How does an antibody grip a surface crowded with both kinds of charge? This site on ribonuclease M5, a TOPRIM-domain 5S rRNA maturation endonuclease from Aquificota, mixes acidic and basic side chains with a pair of tyrosines. Charged groups are comfortable in water, so a binder that covers them has to offer suitable partners in return.

The target sequence: MELSSLKEWLQKLKESSQKEGVYTLVEGKRDLNKLKELGVKNIYPIKGKRFYDILEDLENAHLVIILTDLDKQGEKMYKKLSFILEREGVPVEGRFREKLKEIGIKHIEDIPVRSEDVSKENNTLS

The starting antibody Fv, with its heavy and light variable domains: VH: QVQLVQSGGGVVQPGRSLKLSCLASGYDFGLFWMNWVKQRPGRGLEWIGRINPNNGITHYNQDFKDRFTISRDKSKNTLYLQMNSLRPEDTAVYYCARENFRELEDWGQGTLVTVSS VL: DIQMTQSPSTLSASVGDRVTITCKASENDVEEVSWYQQKPGKAPKLLIYGADDLHTGVPSRFSGSGSGTDFTLTISSLQPDDFATYYCGQKHSGRWTFGQGTKVEVK

Computed backbone of the complex, before any changes:
């Protein structure tokens, strides 16, 4: 697992998340709080919601990024949500999730970087 | 910055019609359901209905469905409430509100409608 | 149809008091409640969403909690600016319902 690779992942996720109509779906409050701490915007927690309600909330979205946990249950959820959203014409971006698989992170709340670390790295590149 | 600027209120006689407007700016109008909320003097909030500005689909409180119609003009970023067959109990302040998933995040300033003989 | 029952209807309090307002849903279905503050002649203002998340710019003395059917808005130390009417609200199956309101007034 590359720490700088995870920092690049976060930088790109933050940039995407600031665009209007781009939403990042997570399983629960802990995941939401983790990504919020990292500076990600427009986060949608799915726990406790029916799939119909999620579709209704997101039907006008321009793009959806799905970061359910990378265990068996989270992968099943990812595939189901992707299928339903794309059938309704809502594009799903899978590359952020795929990168986490490559890095070996299983749970969103356990991502081992901080927004401060990314900000410091960006500032030194000036 | 999100702004919802309302207009179209006034004093009308029972049985007449009135159309309220809500001009939206500062965001992509098509991304968010838009709501109308009624508040009679000294009373609580009563939801009227909402519209998806992108496709025009509406949902209504059944108490209003017969007489009130929600519409929009996407090219003008404007939400409308058509109120027909007005009654004295329709005397209220009417708010438009922008829905972000499970909250009404932004509200217009309100429009007073007075229905009196 | 979800009913939201808010209590108390009126609450007399002094600056510095801890204020607690409750909101009870008629069904244990979807439990994301939002809280709104309204002052006379003004539109409602979002305070809390997702039952416990502060909206941008809301002072940290406000907090929300609850799940299932029971939800609470707490003001840890009441300030003069906090005398207002408070509403809970929720959306279910595309339809909004609000509590009846709680007026917080000077003791």
């Amino acid at each position: 697992m590359e720490l700088s690779s995870l920092k690049e992942w976060l930088q790109k996720l933050k940039e995407s998340s600031q665009k209007e109509g781009v939403y990042t779906l997570v399983e629960g409050k802990r995941d939401l709080n983790k990504l919020k701490e990292l500076g990600v915007k427009n986060i949608y927690p799915i726990k406790g919601k029916r799939f119909y309600d999620i579709l209704e909330d997101l039907e006008n979205a321009h793009l959806v990024i799905i970061l359910t946990d990378l265990d068996k249950q989270g992968e099943k959820m990812y595939k189901k949500l992707s299928f339903i959203l794309e059938r309704e014409g809502v594009p799903v971006e899978g590359r952020f999730r795929e990168k986490l698989k490559e890095i070996g992170i299983k749970h969103i709340e356990d991502i081992p970087v901080r927004s401060e670390d990314v900000s410091k790295e960006n500032n030194t590149l000036s | 910055q999100v702004q919802l600027v309302q207009s179209g209120g006034g004093v009308v006689q029972p049985g007449r019609s009135l159309k309220l407007s809500c001009l939206a700016s500062g965001y992509d109008f098509g991304l968010f359901w838009m709501n109308w909320v009624k508040q009679r003097p000294g009373r609580g909030l009563e939801w009227i209905g909402r519209i998806n500005p992108n496709n025009g689909i509406t949902h209504y409180n059944q108490d209003f469905k017969d007489r009130f119609t929600i519409s929009r003009d996407k090219s003008k970023n404007t939400l409308y409430l058509q109120m027909n067959s007005l009654r004295p109990e329709d005397t209220a302040v009417y708010y438009c509100a922008r829905e972000n998933f499970r909250e009404l995040e932004d509200w217009g300033q309100g429009t007073l409608v007075t229905v009196s003989s | 149809d979800i009913q939201m029952t808010q209590s108390p209807s009126t609450l007399s309090a002094s600056v510095g008091d801890r204020v607690t307002i409750t909101c009870k849903a008629s069904e244990n279905d979807v439990e994301e409640v939002s809280w709104y503050q309204q002052k006379p002649g003004k539109a409602p203002k979002l305070l809390i969403y997702g039952a416990d998340d502060l909206h941008t710019g809301v002072p940290s003395r406000f907090s929300g909690s609850g799940s299932g059917t029971d939800f609470t808005l707490t003001i840890s130390s009441l300030q003069p600016d906090d005398f207002a009417t408070y509403y809970c609200g929720q959306k279910h199956s595309g339809r909004w319902t609000f509590g009846q309101g709680t007026k917080v007034e000077v003791k």

All structures and binding effects here came from computation rather than experiment. At each step, a script made substitutions in the best design so far, called the parent. Residues are numbered sequentially along each chain, not by an antibody scheme.

The first step combined heavy Tyr27Arg, heavy Arg102Asn and light Asp29Trp. Heavy Arg102 had rested against target Lys49 and formed a salt bridge with target Asp57. Heavy Tyr27 only grazed target Glu20, and light Asp29 had no steady partner. Predicted affinity fell sharply, and the parent was kept. The variant could not be placed reliably on the target, so its contacts were unknown, though losing the charge that paired with target Asp57 was a plausible cost.

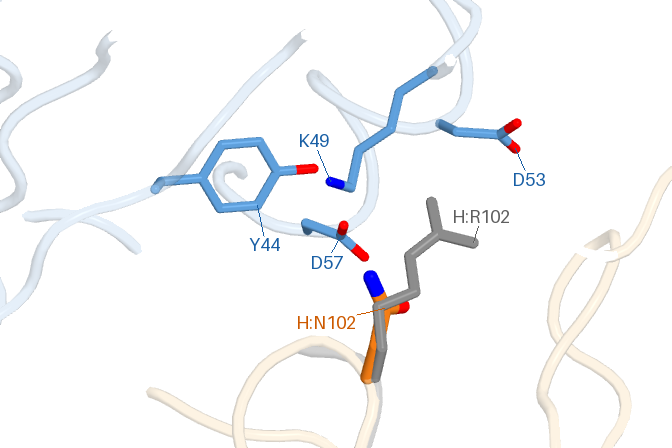
Heavy Arg102Asn overlaid on the parent's pose, with the old side chain in gray, the new one in orange, and target Tyr44, Lys49, Asp53 and Asp57 in blue. Throughout, dashed lines are the polar contacts of just the one model drawn; the text goes by what most predictions agree on, which may be fewer bonds.

Next came heavy Arg50Tyr and light His92Ser. The arginine had formed a salt bridge with target Glu56, while the histidine brushed target Arg50. Introducing the pair greatly decreased modelled affinity, and both were dropped. Again no trustworthy pose emerged. A neutral tyrosine cannot replace an ion pair, which may have contributed.

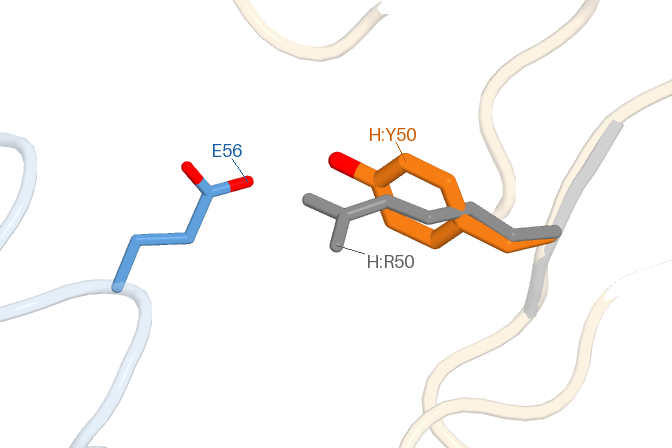
Heavy Arg50Tyr overlaid on the parent's pose beside target Glu56.

The third step was heavy Phe101Leu in CDR-H3, where the phenylalanine lay against target Tyr23, Tyr44, Asp57 and Leu58. Predicted affinity went up, and this variant became the parent. Leucine kept contact with both tyrosines, and neighboring heavy Asn100 gained a hydrogen bond to target Tyr23. In CDR-H1, heavy Asp28 lost both its close approach to the like-charged target Glu20 and its hydrogen bond to target His62, while heavy Leu31 came off target Gly21. The smaller side chain probably let the loops settle more comfortably.

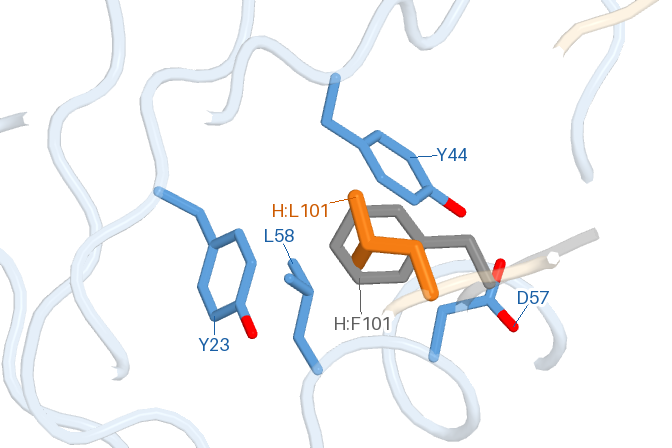
Heavy Phe101Leu among target Tyr23, Tyr44, Asp57 and Leu58.

The fourth step brought heavy Tyr27Ala, heavy Trp33Pro and light Glu32Thr. The tyrosine had skimmed target Glu20, the tryptophan had leaned on and hydrogen-bonded to target Glu59, and the glutamate had paired with target Lys49. Computed affinity was much diminished versus the parent, which stayed. Alanine still skimmed target Glu20, but proline scarcely reached target Asn60 and threonine had no lasting contact. Heavy Arg50 lost its salt bridge, and light Glu31 drew near the similarly charged target Asp53. Together these changes likely outweighed a hydrogen bond gained between heavy Asn52 and target Glu59.

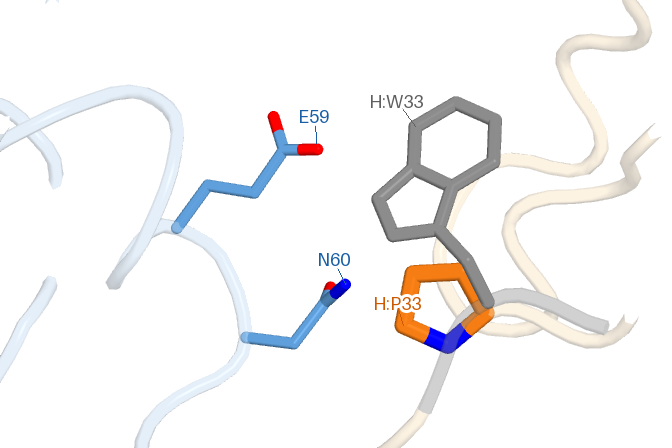
Heavy Trp33Pro beside target Glu59 and Asn60.

Heavy Leu31Met and heavy Asn52Lys followed. The leucine had sat against target Glu20 and His62, and the asparagine had hydrogen-bonded to target Asn60. The prediction was a steep drop in affinity, and neither was retained. Methionine touched target Asn60 and His62, with a backbone hydrogen bond to the former, while lysine formed a salt bridge with target Glu59. These contacts did not readily explain the loss, although heavy Trp33 no longer packed against that glutamate and may have been crowded out.

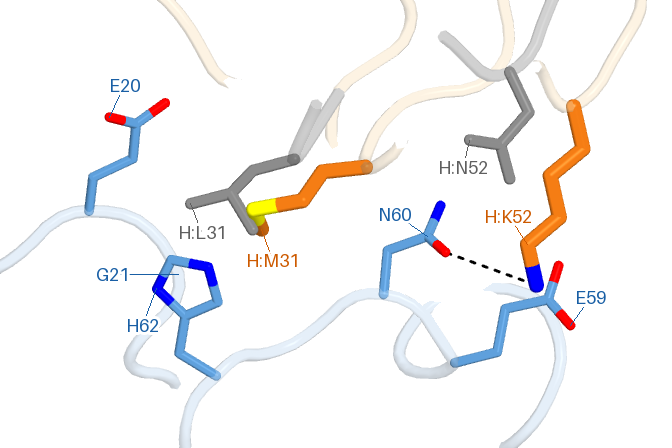
Heavy Leu31Met and Asn52Lys with target Glu20, Gly21, Glu59, Asn60 and His62.

The sixth step combined heavy Leu31Pro, Leu101Ser and Arg102Ser. The old residues had touched, respectively, target Glu20 and His62, target Tyr23 and Tyr44, and target Lys49 and Asp57. These substitutions greatly decreased expected affinity and were discarded. No dependable pose was available, but serines would offer neither leucine's nonpolar bulk nor arginine's charge, and proline may have distorted CDR-H1.

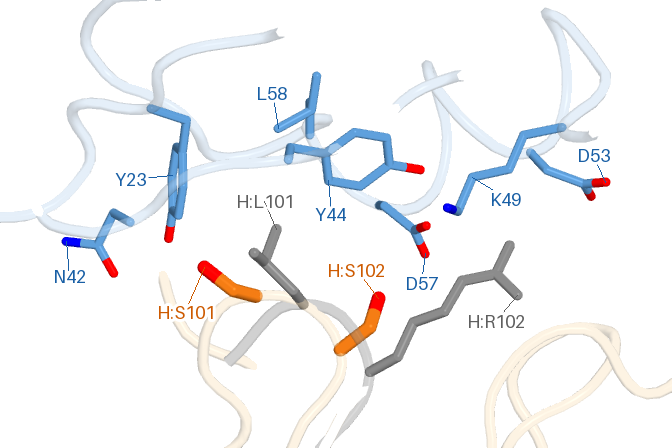
Heavy Leu101Ser and Arg102Ser overlaid on the parent's pose near target Tyr23, Tyr44, Lys49 and Asp57.

The seventh step changed CDR-H1 through heavy Asp28Thr, Gly30Thr and Phe32Tyr. The aspartate had made a backbone hydrogen bond to target Glu20. The glycine only grazed target Asn60, and the phenylalanine brushed target Gly21, Tyr23 and Asn60. Predicted affinity rose, and all three were carried forward. Heavy Thr28 kept the backbone bond and added a side-chain hydrogen bond to target Glu20, which heavy Tyr32 also bonded to and leaned on. Target Asn60 gained a backbone hydrogen bond from heavy Thr30 and packing from heavy Leu31. Hydroxyl groups suit a carboxylate and probably helped, though no single substitution could be credited.

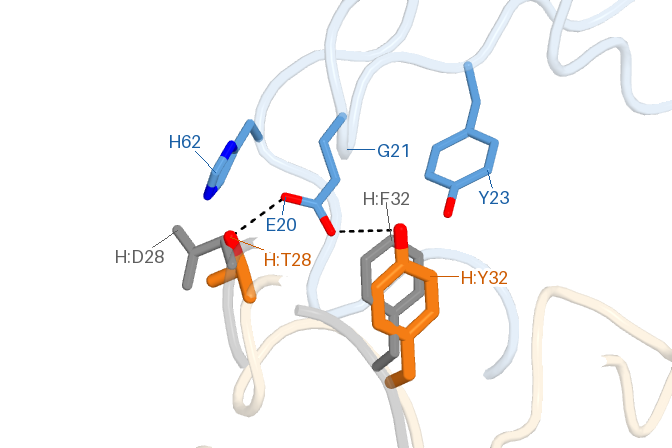
Heavy Phe32Tyr and Asp28Thr with target Glu20, Gly21, Tyr23 and His62.

Then came heavy Tyr27Leu, at the fringe of target Glu20, and heavy Leu101Arg, against the two target tyrosines. Modelled affinity ended far below that of the parent, which was kept. Heavy Leu27 remained peripheral. Heavy Arg101 touched target Tyr44 but lost target Tyr23 and sat close to target Lys49, suggesting that nonpolar packing had been traded for repulsion.

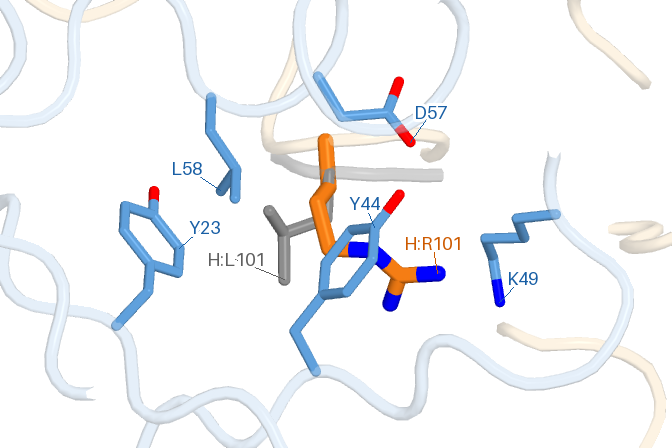
Heavy Leu101Arg among target Tyr23, Tyr44, Lys49, Asp57 and Leu58.

The ninth step paired heavy Ile57Arg with light Ser93Asp. The isoleucine had no regular partner, while the serine, in CDR-L3, hydrogen-bonded to target Arg50. The prediction showed higher affinity, making this the new parent. Heavy Arg57 formed a salt bridge with target Glu59, and light Asp93 formed one with target Arg50. Better charge matching at one or both places apparently outweighed the nearness of light Asp93 to target Asp53 and the loss of the hydrogen bond from heavy Trp33 to target Glu59.

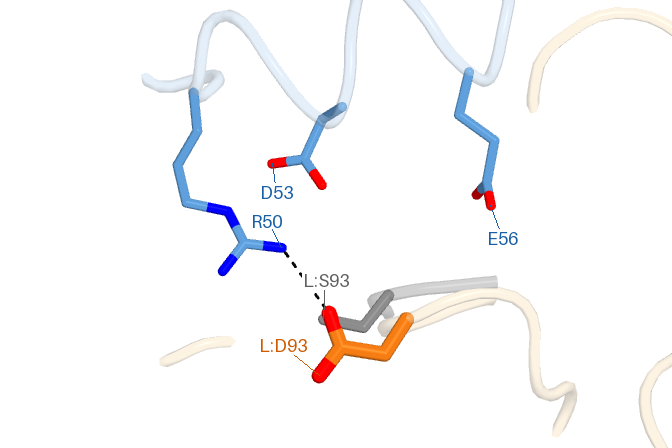
Light Ser93Asp with target Arg50, Asp53 and Glu56.

In CDR-L2, light Asp52Gln and Leu54Asn replaced an aspartate paired with target Lys29 and a leucine just reaching target Lys36. Introducing them left computed affinity about unchanged, so the parent stayed. Glutamine rested against target Lys29, and asparagine made a backbone hydrogen bond to target Lys36. The lost salt bridge may have mattered little because light Asp53 still paired with target Lys29.

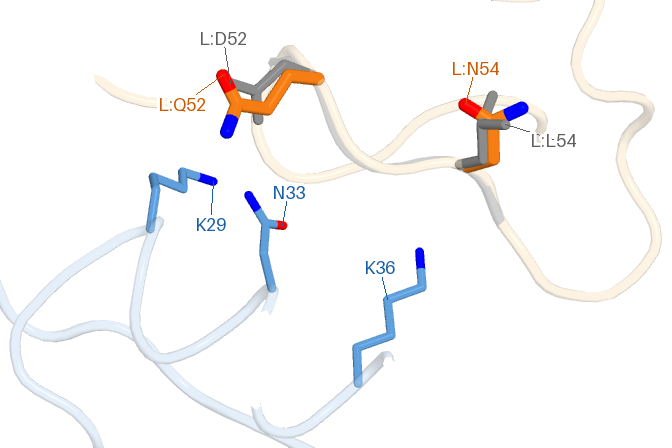
Light Asp52Gln and Leu54Asn near target Lys29, Asn33 and Lys36.

The eleventh step tried heavy Leu31Asn and Leu101Trp. The first leucine had contacted target Glu20, Asn60 and His62, and the second the target tyrosine pair. Predicted affinity went down steeply, and the variant was set aside. Asparagine held only target His62, while tryptophan spread across target Tyr23, Tyr44, Pro45 and Asp57. Heavy Trp33 and light Asp53 found new contacts, but the salt bridges from heavy Arg102 to target Asp57 and from light Asp53 to target Lys29 disappeared. The bulky ring may have pushed the interface out of register.

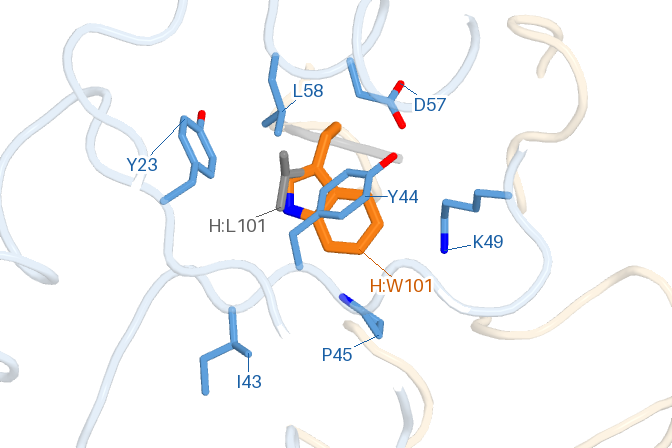
Heavy Leu101Trp among target Tyr23, Tyr44, Pro45 and Asp57.

Heavy Arg57Lys, heavy Arg102Lys and light Leu54Arg came next. The arginines had paired with target Glu59 and Asp57 respectively, and the leucine had brushed target Lys36. Expected affinity was roughly retained, and the parent was not replaced. Heavy Lys102 preserved the salt bridge, so either cation seemed adequate there. Heavy Lys57 lost its partner, perhaps offset by heavy Trp33 regaining its bond to target Glu59 and light Arg54 making a backbone hydrogen bond to target Lys36.

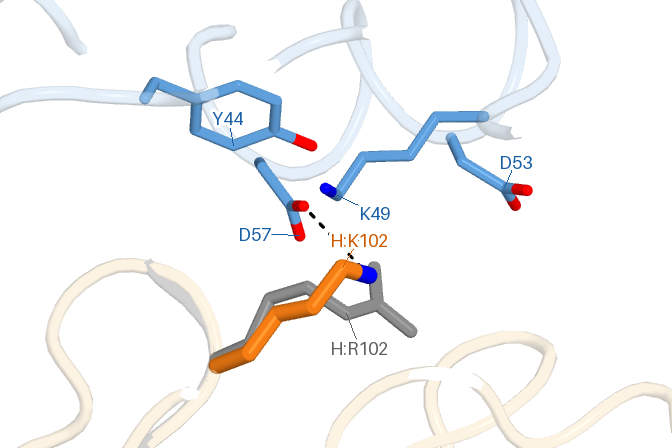
Heavy Arg102Lys with target Tyr44, Lys49, Asp53 and Asp57.

Heavy Leu31Tyr alone replaced the leucine lying against target Glu20, Asn60 and His62. The affinity prediction was essentially flat, and leucine stayed. Tyrosine touched target Glu20, Gly21 and His62, apparently an even exchange of packing.

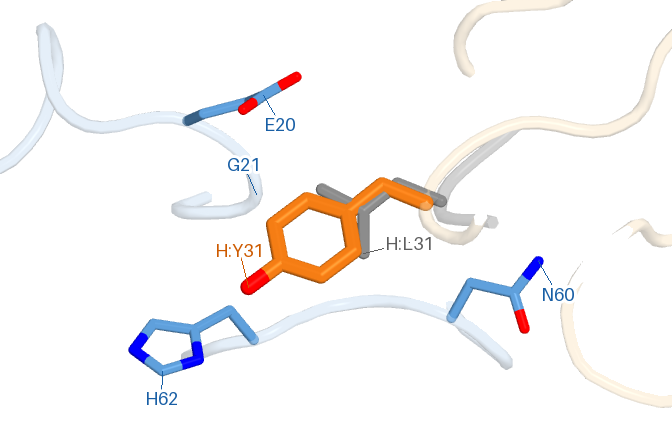
Heavy Leu31Tyr with target Glu20, Gly21, Asn60 and His62.

Heavy Thr28Glu changed a residue bonded to target Glu20 through both backbone and side chain. Introducing it left modelled affinity about the same, and threonine was kept. Glutamate retained the backbone bond and put a like charge near target Glu20, but also packed against and hydrogen-bonded to target His62, which probably compensated.

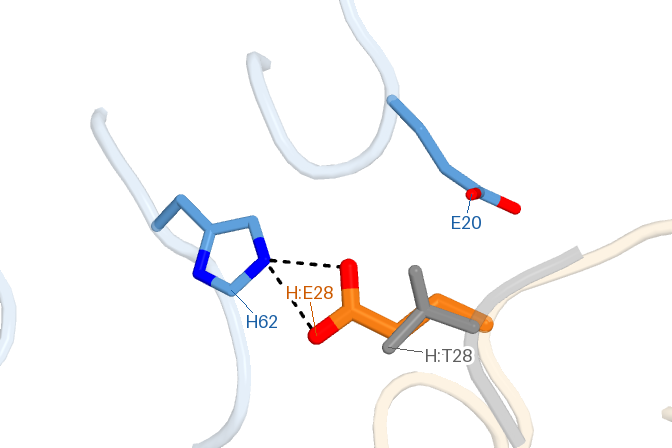
Heavy Thr28Glu beside target Glu20 and His62.

The best design was therefore the one from the ninth step, predicted to bind far better than the start and with a confidently modelled interface. It carried heavy Asp28Thr, Gly30Thr, Phe32Tyr, Ile57Arg and Phe101Leu, plus light Ser93Asp.

Its sequence: VH: QVQLVQSGGGVVQPGRSLKLSCLASGYTFTLYWMNWVKQRPGRGLEWIGRINPNNGRTHYNQDFKDRFTISRDKSKNTLYLQMNSLRPEDTAVYYCARENLRELEDWGQGTLVTVSS VL: DIQMTQSPSTLSASVGDRVTITCKASENDVEEVSWYQQKPGKAPKLLIYGADDLHTGVPSRFSGSGSGTDFTLTISSLQPDDFATYYCGQKHDGRWTFGQGTKVEVK

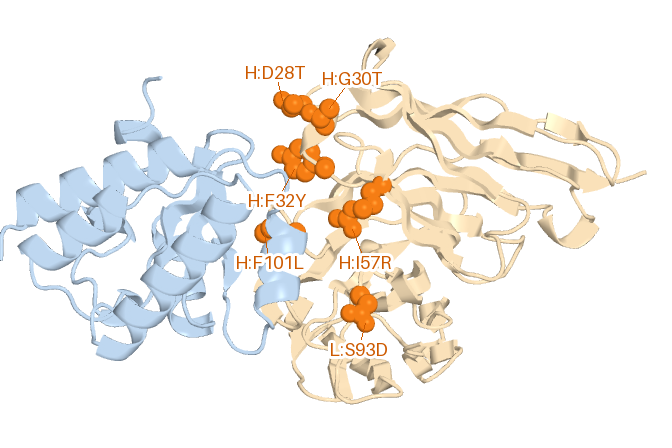
The whole final complex, with the target in pale blue, the binder in pale orange and the side chains that differ from the start as orange spheres.

The predictions favored a medium-sized nonpolar residue at heavy 101 against target Tyr23 and Tyr44, where leucine gave the only gain traced to a single substitution. Around it they favored matched charges: cations at heavy 102 and light 91 for target Asp57, arginine at heavy 50 for target Glu56, and light-chain acids facing target Lys29 and Lys49. As groups, they also favored hydroxyl-bearing residues at heavy 28, 30 and 32, near target Glu20 and Asn60, and light Asp93 facing target Arg50 together with heavy Arg57 facing target Glu59.

There was room for tyrosine at heavy 31, glutamate at heavy 28 and some variation in CDR-L2. The changes to avoid were all seen in combinations, so individual blame remained uncertain. The predictions disfavored variants that removed the positive charge at heavy 50 or 102, put proline at heavy 31 or 33, placed lysine at heavy 52, or made heavy 101 tiny, charged or very bulky.